Interviewer: The target is a bacterial VOC family protein: MSDGIGFIGFRTDRFDSMVRLFRDLIGLEVIRETAGATWFRLGTDAELHVYADADPDHAFFTTGPVVGLRVDDVDATRARLEADGLEMLTAIERSATAAWCHFRGPDGTVLEIIGPARR

The starting nanobody, numbered sequentially along its chain, is: QVQLVESGGGLVQAGGSLRLSCAASGFTVSRYEMGWYRQAPGKQRELVAAILILGFTNYGDSVKGRFTISRGNAKNTVYLQMNSLSVEDTAVYYCARTNPYHFGDPFNEEYFYWGQGTQVTVSS

Structure prediction before any mutation:
């Protein structure tokens, strides 16, 4: 499993311009899009997402780009973050293949951890 | 036009092996979350194996250690290697392109793309 960054998320009031930047000027491949969100492939094992500021699911993305760090075990890592007293912003969310959650770092920066889904 | 075509199903004796293939067109499999699901008569469709764009894999509890999901990027194909088959593995197996993470409800199958399925029958 690759360590490092699995996710970079942008919340923006300039949605169309930011999507144009990544799609047309930088040349990232679009994976999926909806009216208020666009997902890009970022290299071999990461994603870059752009969310419109009206997206209620990402309204807490308030401290600039959100970095998602790959971890081997999201449940265990979250437990350590909570034990250290950090603010958890979401429950653990899951897809068929991944688990992730959001928290604030010590300076208030919104961050994500992401890893394989576990049952 | 997204299309998924499964092949490799058939009749096999218990203890045997099969390899299922899912040929994709209209998108690149290595750039999407892909999965295998199965449905036995009278039962709900269940996850068998999934492979994440980030390289993670996941397996249903009943197949862990016996089945392996993989991608053949040169052939734009997803595979399911099934070993040590038993009668309980009898089902129609479906290939799916699933929802990306951060996508609303990741399990909302309204947005999945499904193949037509391939029958696997395991005889005792």
């Amino acid at each position: 499993m690759s360590d490092g960054i699995g996710f970079i998320g942008f919340r923006t009031d300039r949605f169309d311009s930011m999507v144009r930047l990544f799609r047309d000027l930088i040349g990232l491949e679009v994976i999926r899009e909806t009216a208020g969100a666009t997902w890009f492939r970022l290299g071999t094992d990461a994603e870059l997402h752009v969310y419109a500021d009206a997206d209620p699911d990402h309204a807490f993305f308030t401290t600039g780009p959100v970095v998602g760090l790959r971890v081997d075990d999201v449940d265990a890592t979250r437990a350590r973050l909570e034990a250290d007293g950090l603010e958890m912003l979401t429950a653990i969310e899951r897809s068929a293949t991944a688990a992730w959650c959001h928290f604030r770092g010590p300076d208030g920066t919104v961050l994500e951890i992401i890893g394989p889904a576990r049952r | 036009q997204v299309q998924l075509v499964e092949s490799g199903g058939g009749l096999v004796q218990a203890g045997g092996s099969l390899r299922l293939s899912c040929a994709a067109s209209g998108f690149t499999v290595s750039r999407y979350e892909m999965g295998w699901y199965r449905q036995a008569p009278g039962k709900q469709r269940e996850l068998v194996a999934a492979i994440l764009i980030l390289g993670f894999t996941n397996y249903g509890d009943s197949v862990k250690g016996r089945f392996t999901i993989s991608r053949g990027n040169a052939k734009n194909t997803v595979y399911l290697q099934m070993n040590s088959l038993s009668v309980e593995d009898t089902a129609v197996y479906y290939c799916a392109r699933t929802n990306p993470y951060h996508f609303g409800d990741p399990f909302n199958e309204e947005y999945f793309y499904w193949g037509q399925g391939t029958q696997v029958t395991v005889s005792s």

Designer: All structures and outcomes here are computed predictions, not measurements, and real binding may differ.

Interviewer: If P100W goes into the binder, is the complex more or less stable?

Designer: Less stable, in the prediction. Pro100 in the binder's CDR3 rests against the target's Arg32. With tryptophan, the binder cannot be placed reliably, perhaps because the large ring lacks room. The starting design remains the parent, the best so far.

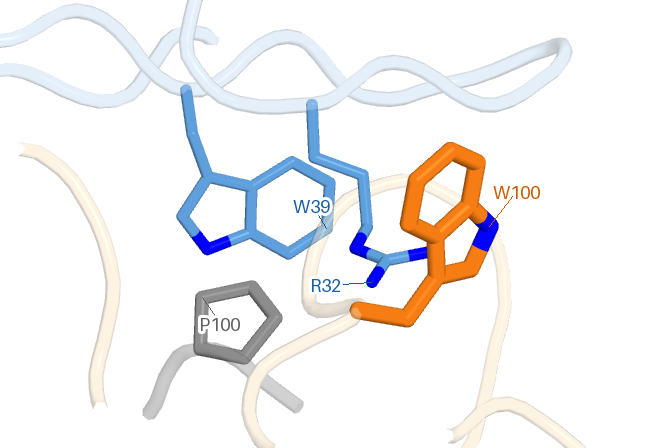
P100W overlaid on the parent's pose, with the old side chain gray, the new one orange and target residues Arg32 and Trp39 blue. Dashes in these pictures mark polar contacts in a single prediction; a bond that most other predictions lack is treated as absent in the text.

Interviewer: Does Y101P/H102S make the binder less effective?

Designer: Yes, it is predicted to be less effective. In the parent's CDR3, Tyr101 and His102 both contact the target's Phe7, His49 and Trp100, and the histidine hydrogen-bonds to target His58 and Glu112. The variant has no dependable pose, and this pair alone cannot show which substitution is responsible.

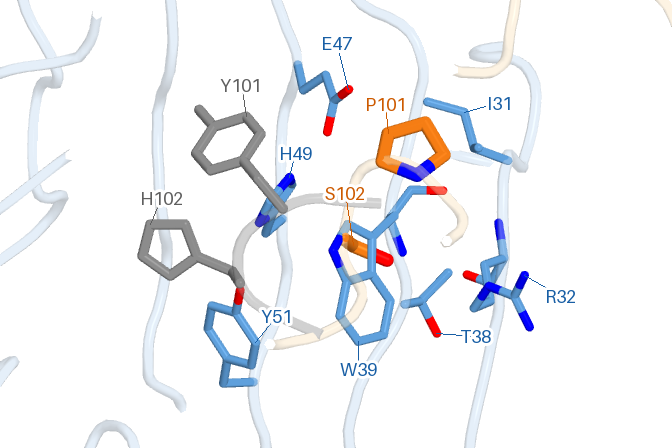
Y101P/H102S overlaid on the parent's pose, near target Trp39, Glu47, His49 and Tyr51.

Interviewer: Tell me if Y101P alone compromises binding.

Designer: It doesn't; it greatly strengthens predicted binding and is carried forward. Tyrosine's hydrogen bonds to target Gly6 and Trp39 disappear, and proline settles against target Ser95, Ala98 and Trp100. Its compact ring may fit better while stiffening the loop. Since the previous variant differs only by H102S, that substitution looks costly.

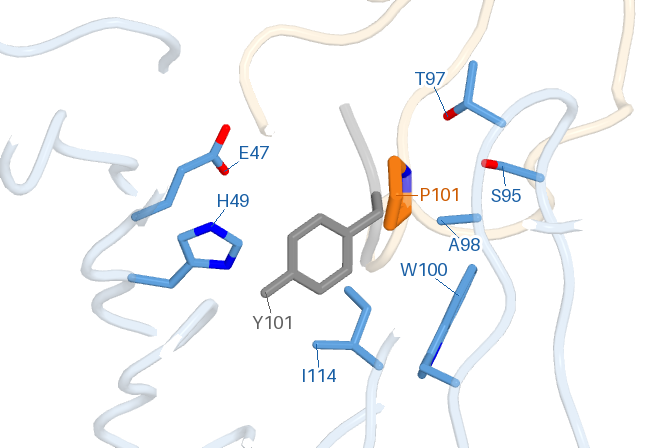
Y101P among target residues including Ser95, Ala98 and Trp100.

Interviewer: Would L52G/I53S bind any differently from this parent?

Designer: Yes, more strongly as modelled, and it becomes the parent. In CDR2, Gly52 gives up most of leucine's contact with target Thr97. Ser53 trades isoleucine's packing against target Arg41 and Glu47 for a hydrogen bond to that glutamate. A hydroxyl plausibly suits this charged patch, though neither substitution can be credited separately.

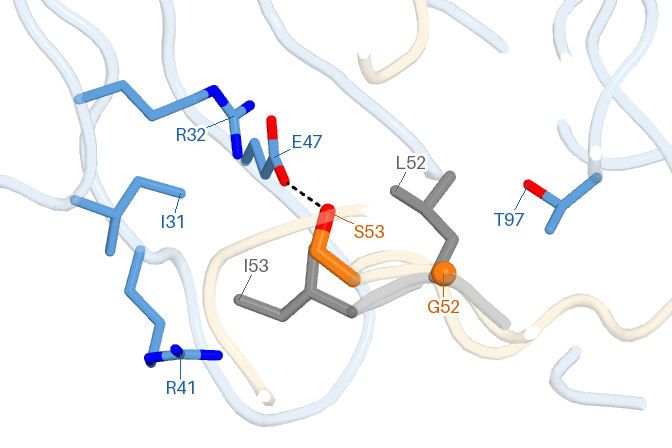
L52G/I53S with target Arg41, Glu47 and Thr97.

Interviewer: Compare E33N with the parent: which binds more tightly?

Designer: The parent, by a wide predicted margin. Glu33 in the binder's CDR1 hydrogen-bonds to target Ser95 and Thr97, and to the backbone of Ala96 and Thr97. Asparagine keeps only a bond to Thr97, and binder Pro106 loses its packing too. The shorter, neutral side chain probably cannot hold this target loop as glutamate does.

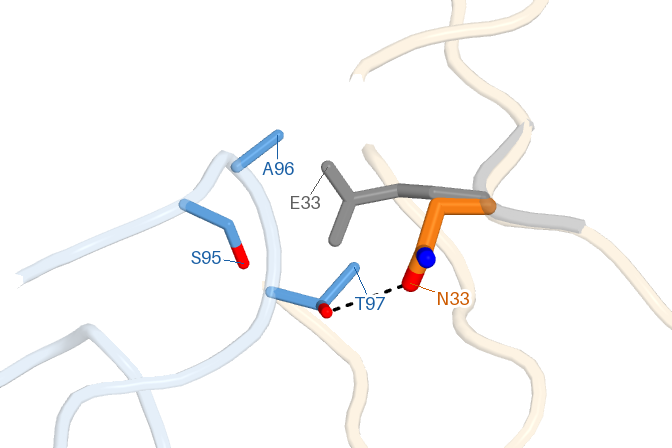
E33N beside target Ser95, Ala96 and Thr97.

Interviewer: With N58D, would the complex be more or less stable?

Designer: Less stable, by the computation. Asn58 in CDR2 hydrogen-bonds to the backbone of target Ala96 and touches Arg118, whereas aspartate simply lies against target Ala117. Asparagine's amide can donate a hydrogen bond and a charged aspartate cannot, which may explain the loss.

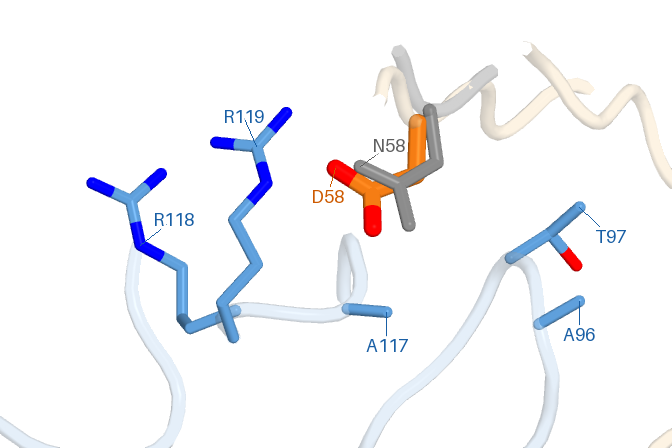
N58D near target Ala96, Ala117 and Arg118.

Interviewer: Does G52K render the binder less effective?

Designer: Yes, far less effective in the prediction. The binder's Gly52 only grazes target Thr97, and with lysine no reliable arrangement emerges. Leucine is accommodated here in earlier designs, so I suspect lysine's charge or reach, beyond simple bulk.

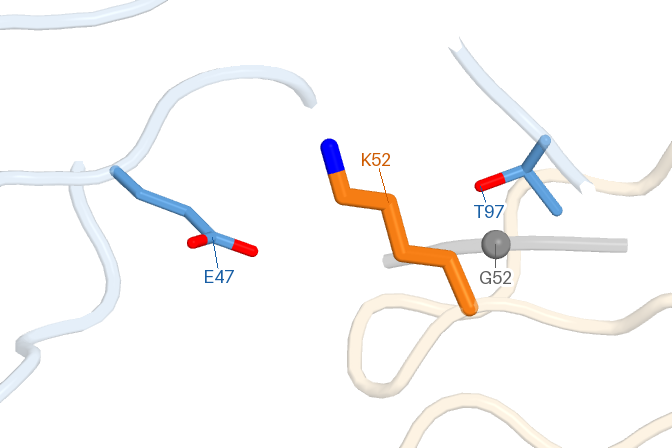
G52K with target Glu47 and Thr97.

Interviewer: Tell me whether S53Y/G104V compromises binding.

Designer: Yes, predicted binding suffers. Tyr53 lies against target Glu47 and Ile114 and bonds to the Gly6 backbone, but serine's hydrogen bond to Glu47 is gone. In CDR3, Val104 makes fuller contact with target Asp57 than glycine does. Both put hydrophobic bulk beside an acidic group, so either could be at fault.

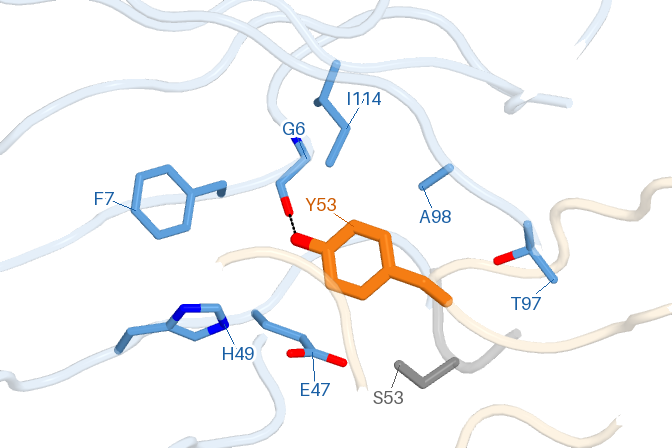
S53Y near target Gly6, Glu47 and Ile114.

Interviewer: Would P100N change how the binder holds the target?

Designer: Yes, it is expected to bind more weakly. The residue's contact moves from target Arg32 to Ser95, while binder Pro106 comes away from target Arg94, Ser95 and Trp100. Asparagine may disturb how the rest of CDR3 sits.

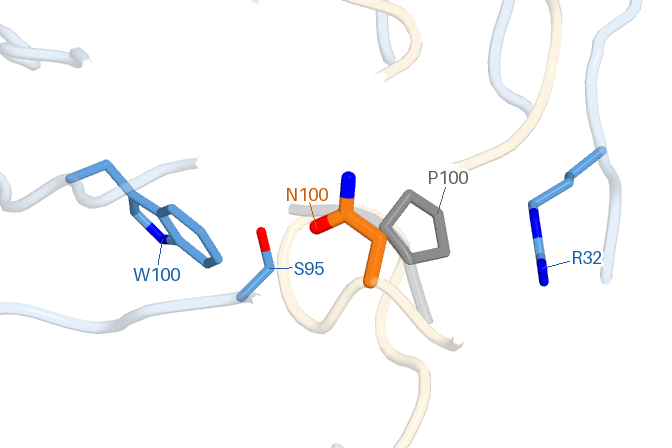
P100N with target Arg32, Ser95 and Trp100.

Interviewer: Which binds more tightly, S53K/Y59W or the parent?

Designer: The parent is predicted to. Lys53 replaces serine's hydrogen bond with a salt bridge to target Glu47. In CDR2, Tyr59 brushes target Arg118, whereas tryptophan finds no lasting contact, and neighbouring Asn58 loses its packing against that arginine. A new salt bridge is no guarantee of improvement, although the cost could lie with either substitution.

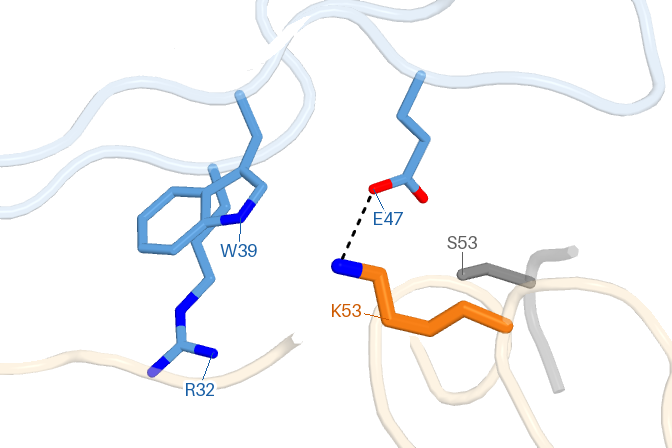
S53K beside target Arg32, Trp39 and Glu47.

Interviewer: If N58Y/H102V goes in, is the complex more or less stable?

Designer: Much less stable, as modelled. In the parent, Asn58 bonds to the target's Ala96 backbone, while His102 sits among target aromatic rings and bonds to Glu112. The variant cannot be positioned with confidence. Losing either set of interactions could matter, but their shares are unknown.

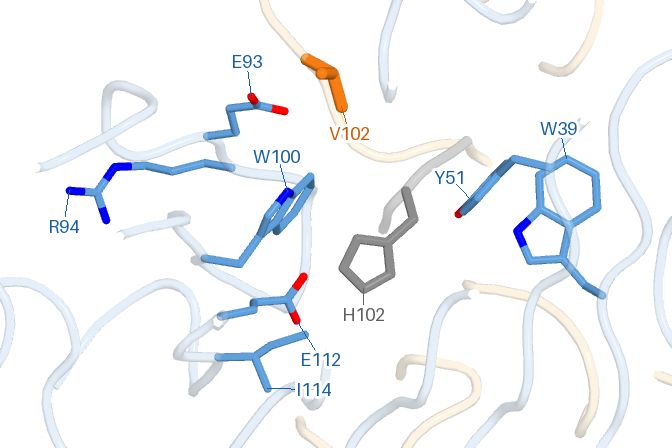
H102V overlaid on the parent's pose, near target Tyr51, Trp100 and Glu112.

Interviewer: Is the binder less effective with S53V?

Designer: Yes, predicted binding is weaker. Valine cannot make serine's side-chain hydrogen bond and only skims target Arg32 and Glu47. This variant isolates binder position 53, supporting the idea that the small hydroxyl is useful in itself.

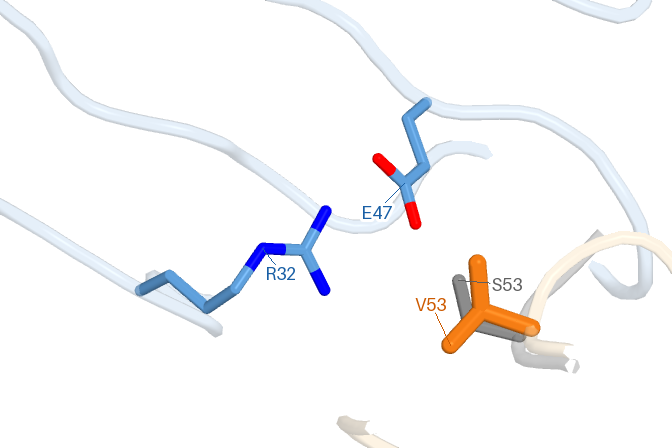
S53V with target Arg32 and Glu47.

Interviewer: Tell me if R31N/N108D compromises binding.

Designer: It doesn't; computed binding improves, and both substitutions join the parent. In CDR1, Asn31 gives up arginine's salt bridge to target Glu29, keeps the contacts with Ile31 and Arg32, and gains a hydrogen bond to target Arg41. Removing a positive charge near that arginine may help. CDR3 position 108 has no persistent target contact before or after, but I cannot exclude a contribution from it.

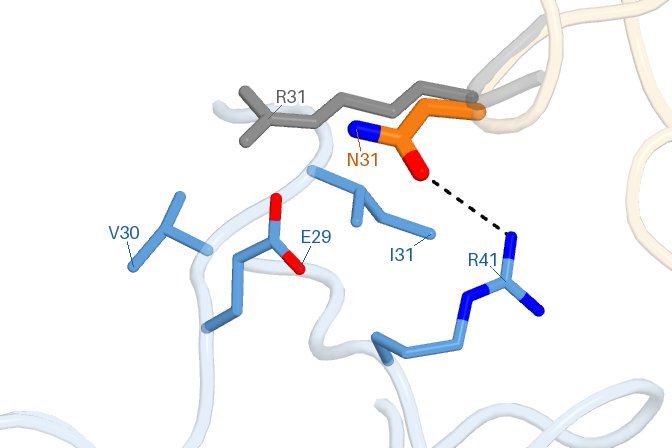
R31N near target Glu29, Ile31 and Arg41.

Interviewer: Would E33H bind any differently from the new parent?

Designer: Yes, far more weakly in the prediction. It removes the glutamate that bonds to the target from Ser95 to Thr97, and no trustworthy pose results. Like asparagine, histidine probably cannot reproduce that carboxylate's charge and geometry.

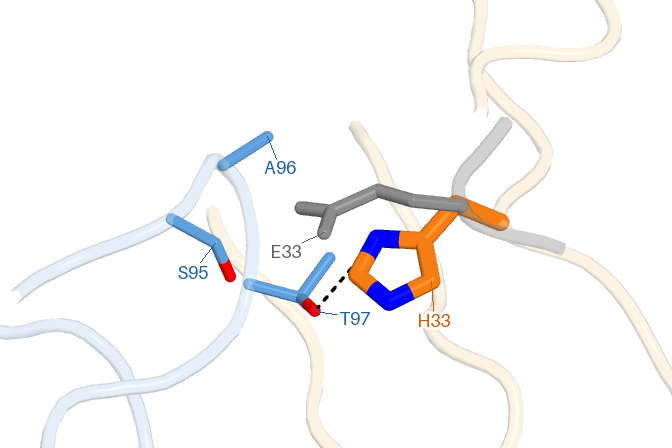
E33H beside target Ser95, Ala96 and Thr97.

Interviewer: Compare F103W with the parent: which binds more tightly?

Designer: Neither; their predicted binding looks equivalent, so phenylalanine stays. Phe103 in CDR3 leans on target Trp39. Tryptophan keeps that contact and also reaches target Arg32 and Thr34. There seems to be room for a larger ring, but the added contact brings no clear benefit.

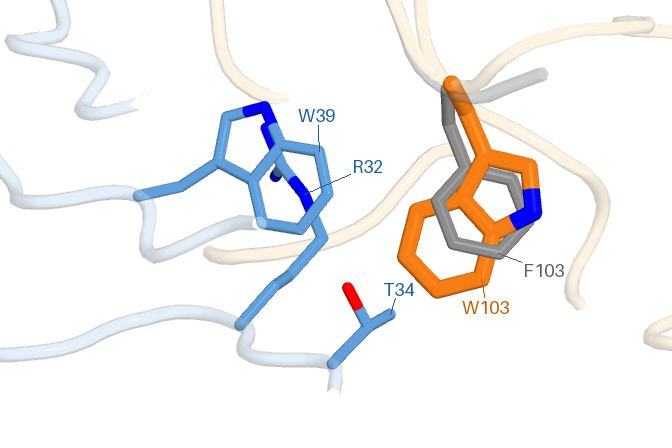
F103W with target Arg32, Thr34 and Trp39.

Interviewer: Would P101G/H102Y make the complex more or less stable?

Designer: Less stable, according to the model. Tyr102 keeps histidine's partners, including the hydrogen bond to target Glu112, and adds Ile114. Gly101 retains little of proline's contact with target Trp100, and binder Pro106 loses its packing. Greater flexibility at 101 or a larger ring at 102 could each unsettle the loop.

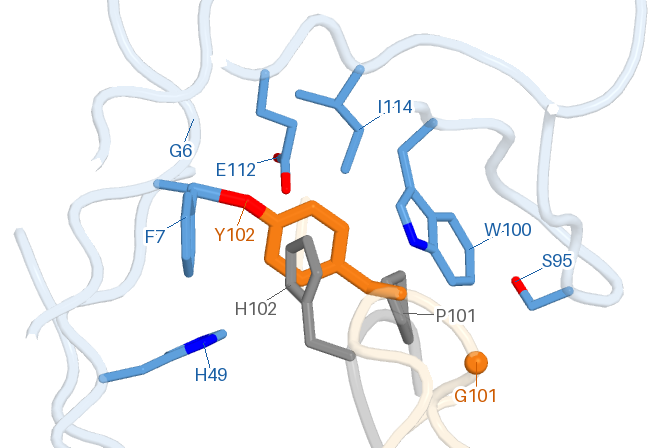
P101G/H102Y among target Phe7, His49, Trp100, Glu112 and Ile114.

Interviewer: Does P100G render the binder less effective?

Designer: No, it is predicted to be more effective, and it is kept. Glycine loses proline's contact with target Arg32 and only brushes Ser95 and Trp100. Its neighbours adjust: Pro101 gains target Ala98, and His102 exchanges target Trp100 for Trp39. With tryptophan and asparagine both unfavorable here, having no side chain may let the loop settle better.

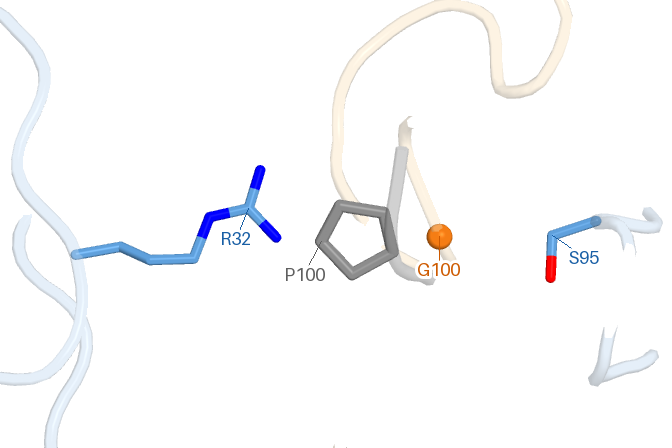
P100G near target Arg32 and Ser95.

Interviewer: Tell me whether N58S/F103I compromises binding.

Designer: Yes, predicted binding is severely compromised. Yet Ser58 still bonds to the target's Ala96 backbone, and Ile103 touches target Arg32 and Trp39, as phenylalanine does in this parent. Binder His102 loses contact with Trp39, but the contacts don't really explain so large a drop or show which substitution causes it.

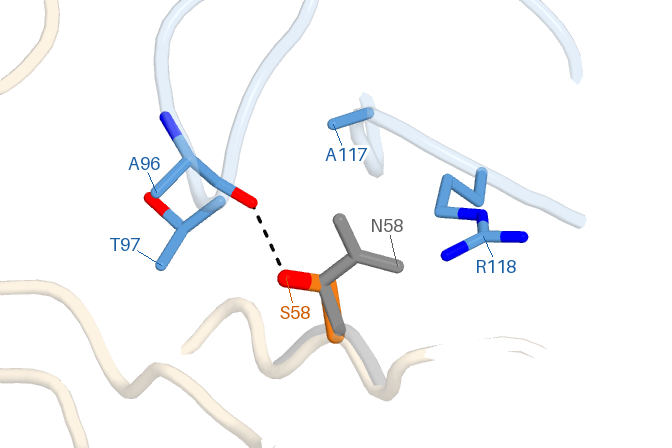
N58S with target Ala96, Thr97, Ala117 and Arg118.

Interviewer: Which design ranks best overall?

Designer: The one carrying R31N/L52G/I53S/P100G/Y101P/N108D. It is predicted to bind far better than the start, with a confidently modelled interface. Its sequence is: QVQLVESGGGLVQAGGSLRLSCAASGFTVSNYEMGWYRQAPGKQRELVAAIGSLGFTNYGDSVKGRFTISRGNAKNTVYLQMNSLSVEDTAVYYCARTNGPHFGDPFDEEYFYWGQGTQVTVSS

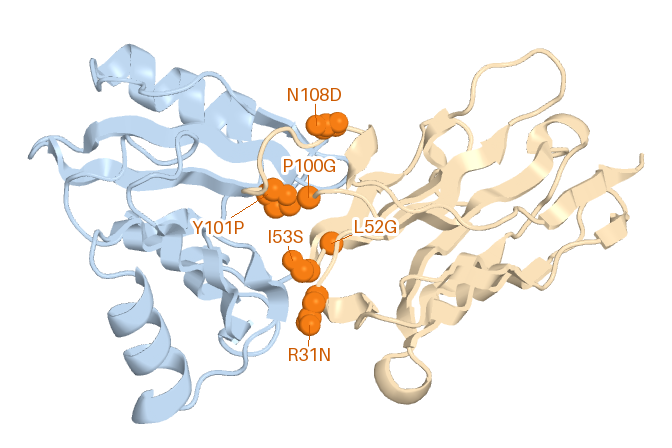
The whole final complex, with the target pale blue, the binder pale orange and side chains that differ from the start as orange spheres.

Interviewer: What does this target want from a binder?

Designer: The predictions favor glutamate at binder position 33, hydrogen-bonding to the target from Ser95 to Thr97, with asparagine at 58 bonding to the same stretch of backbone. In CDR3, they favor glycine at 100, proline at 101 against target Trp100, and histidine at 102 reaching target Glu112. Phenylalanine or tryptophan serves at 103, beside target Trp39.

Near the target's Arg41 and Glu47, they favor neutral polar groups: serine at 53 and, less certainly, asparagine at 31. Glycine at 52 and aspartate at 108 come from paired substitutions, so their own value is uncertain. Binder Leu54, Phe56, Pro106 and Phe107 supply further packing, and framework Asp61 forms a salt bridge with target Arg118, though no variant tests them.

The predictions argue against asparagine or histidine at 33, lysine at 52, valine at 53, aspartate at 58, tryptophan or asparagine at 100, and serine at 102. Overall, they favor compact residues and well-placed hydrogen bonds over added bulk.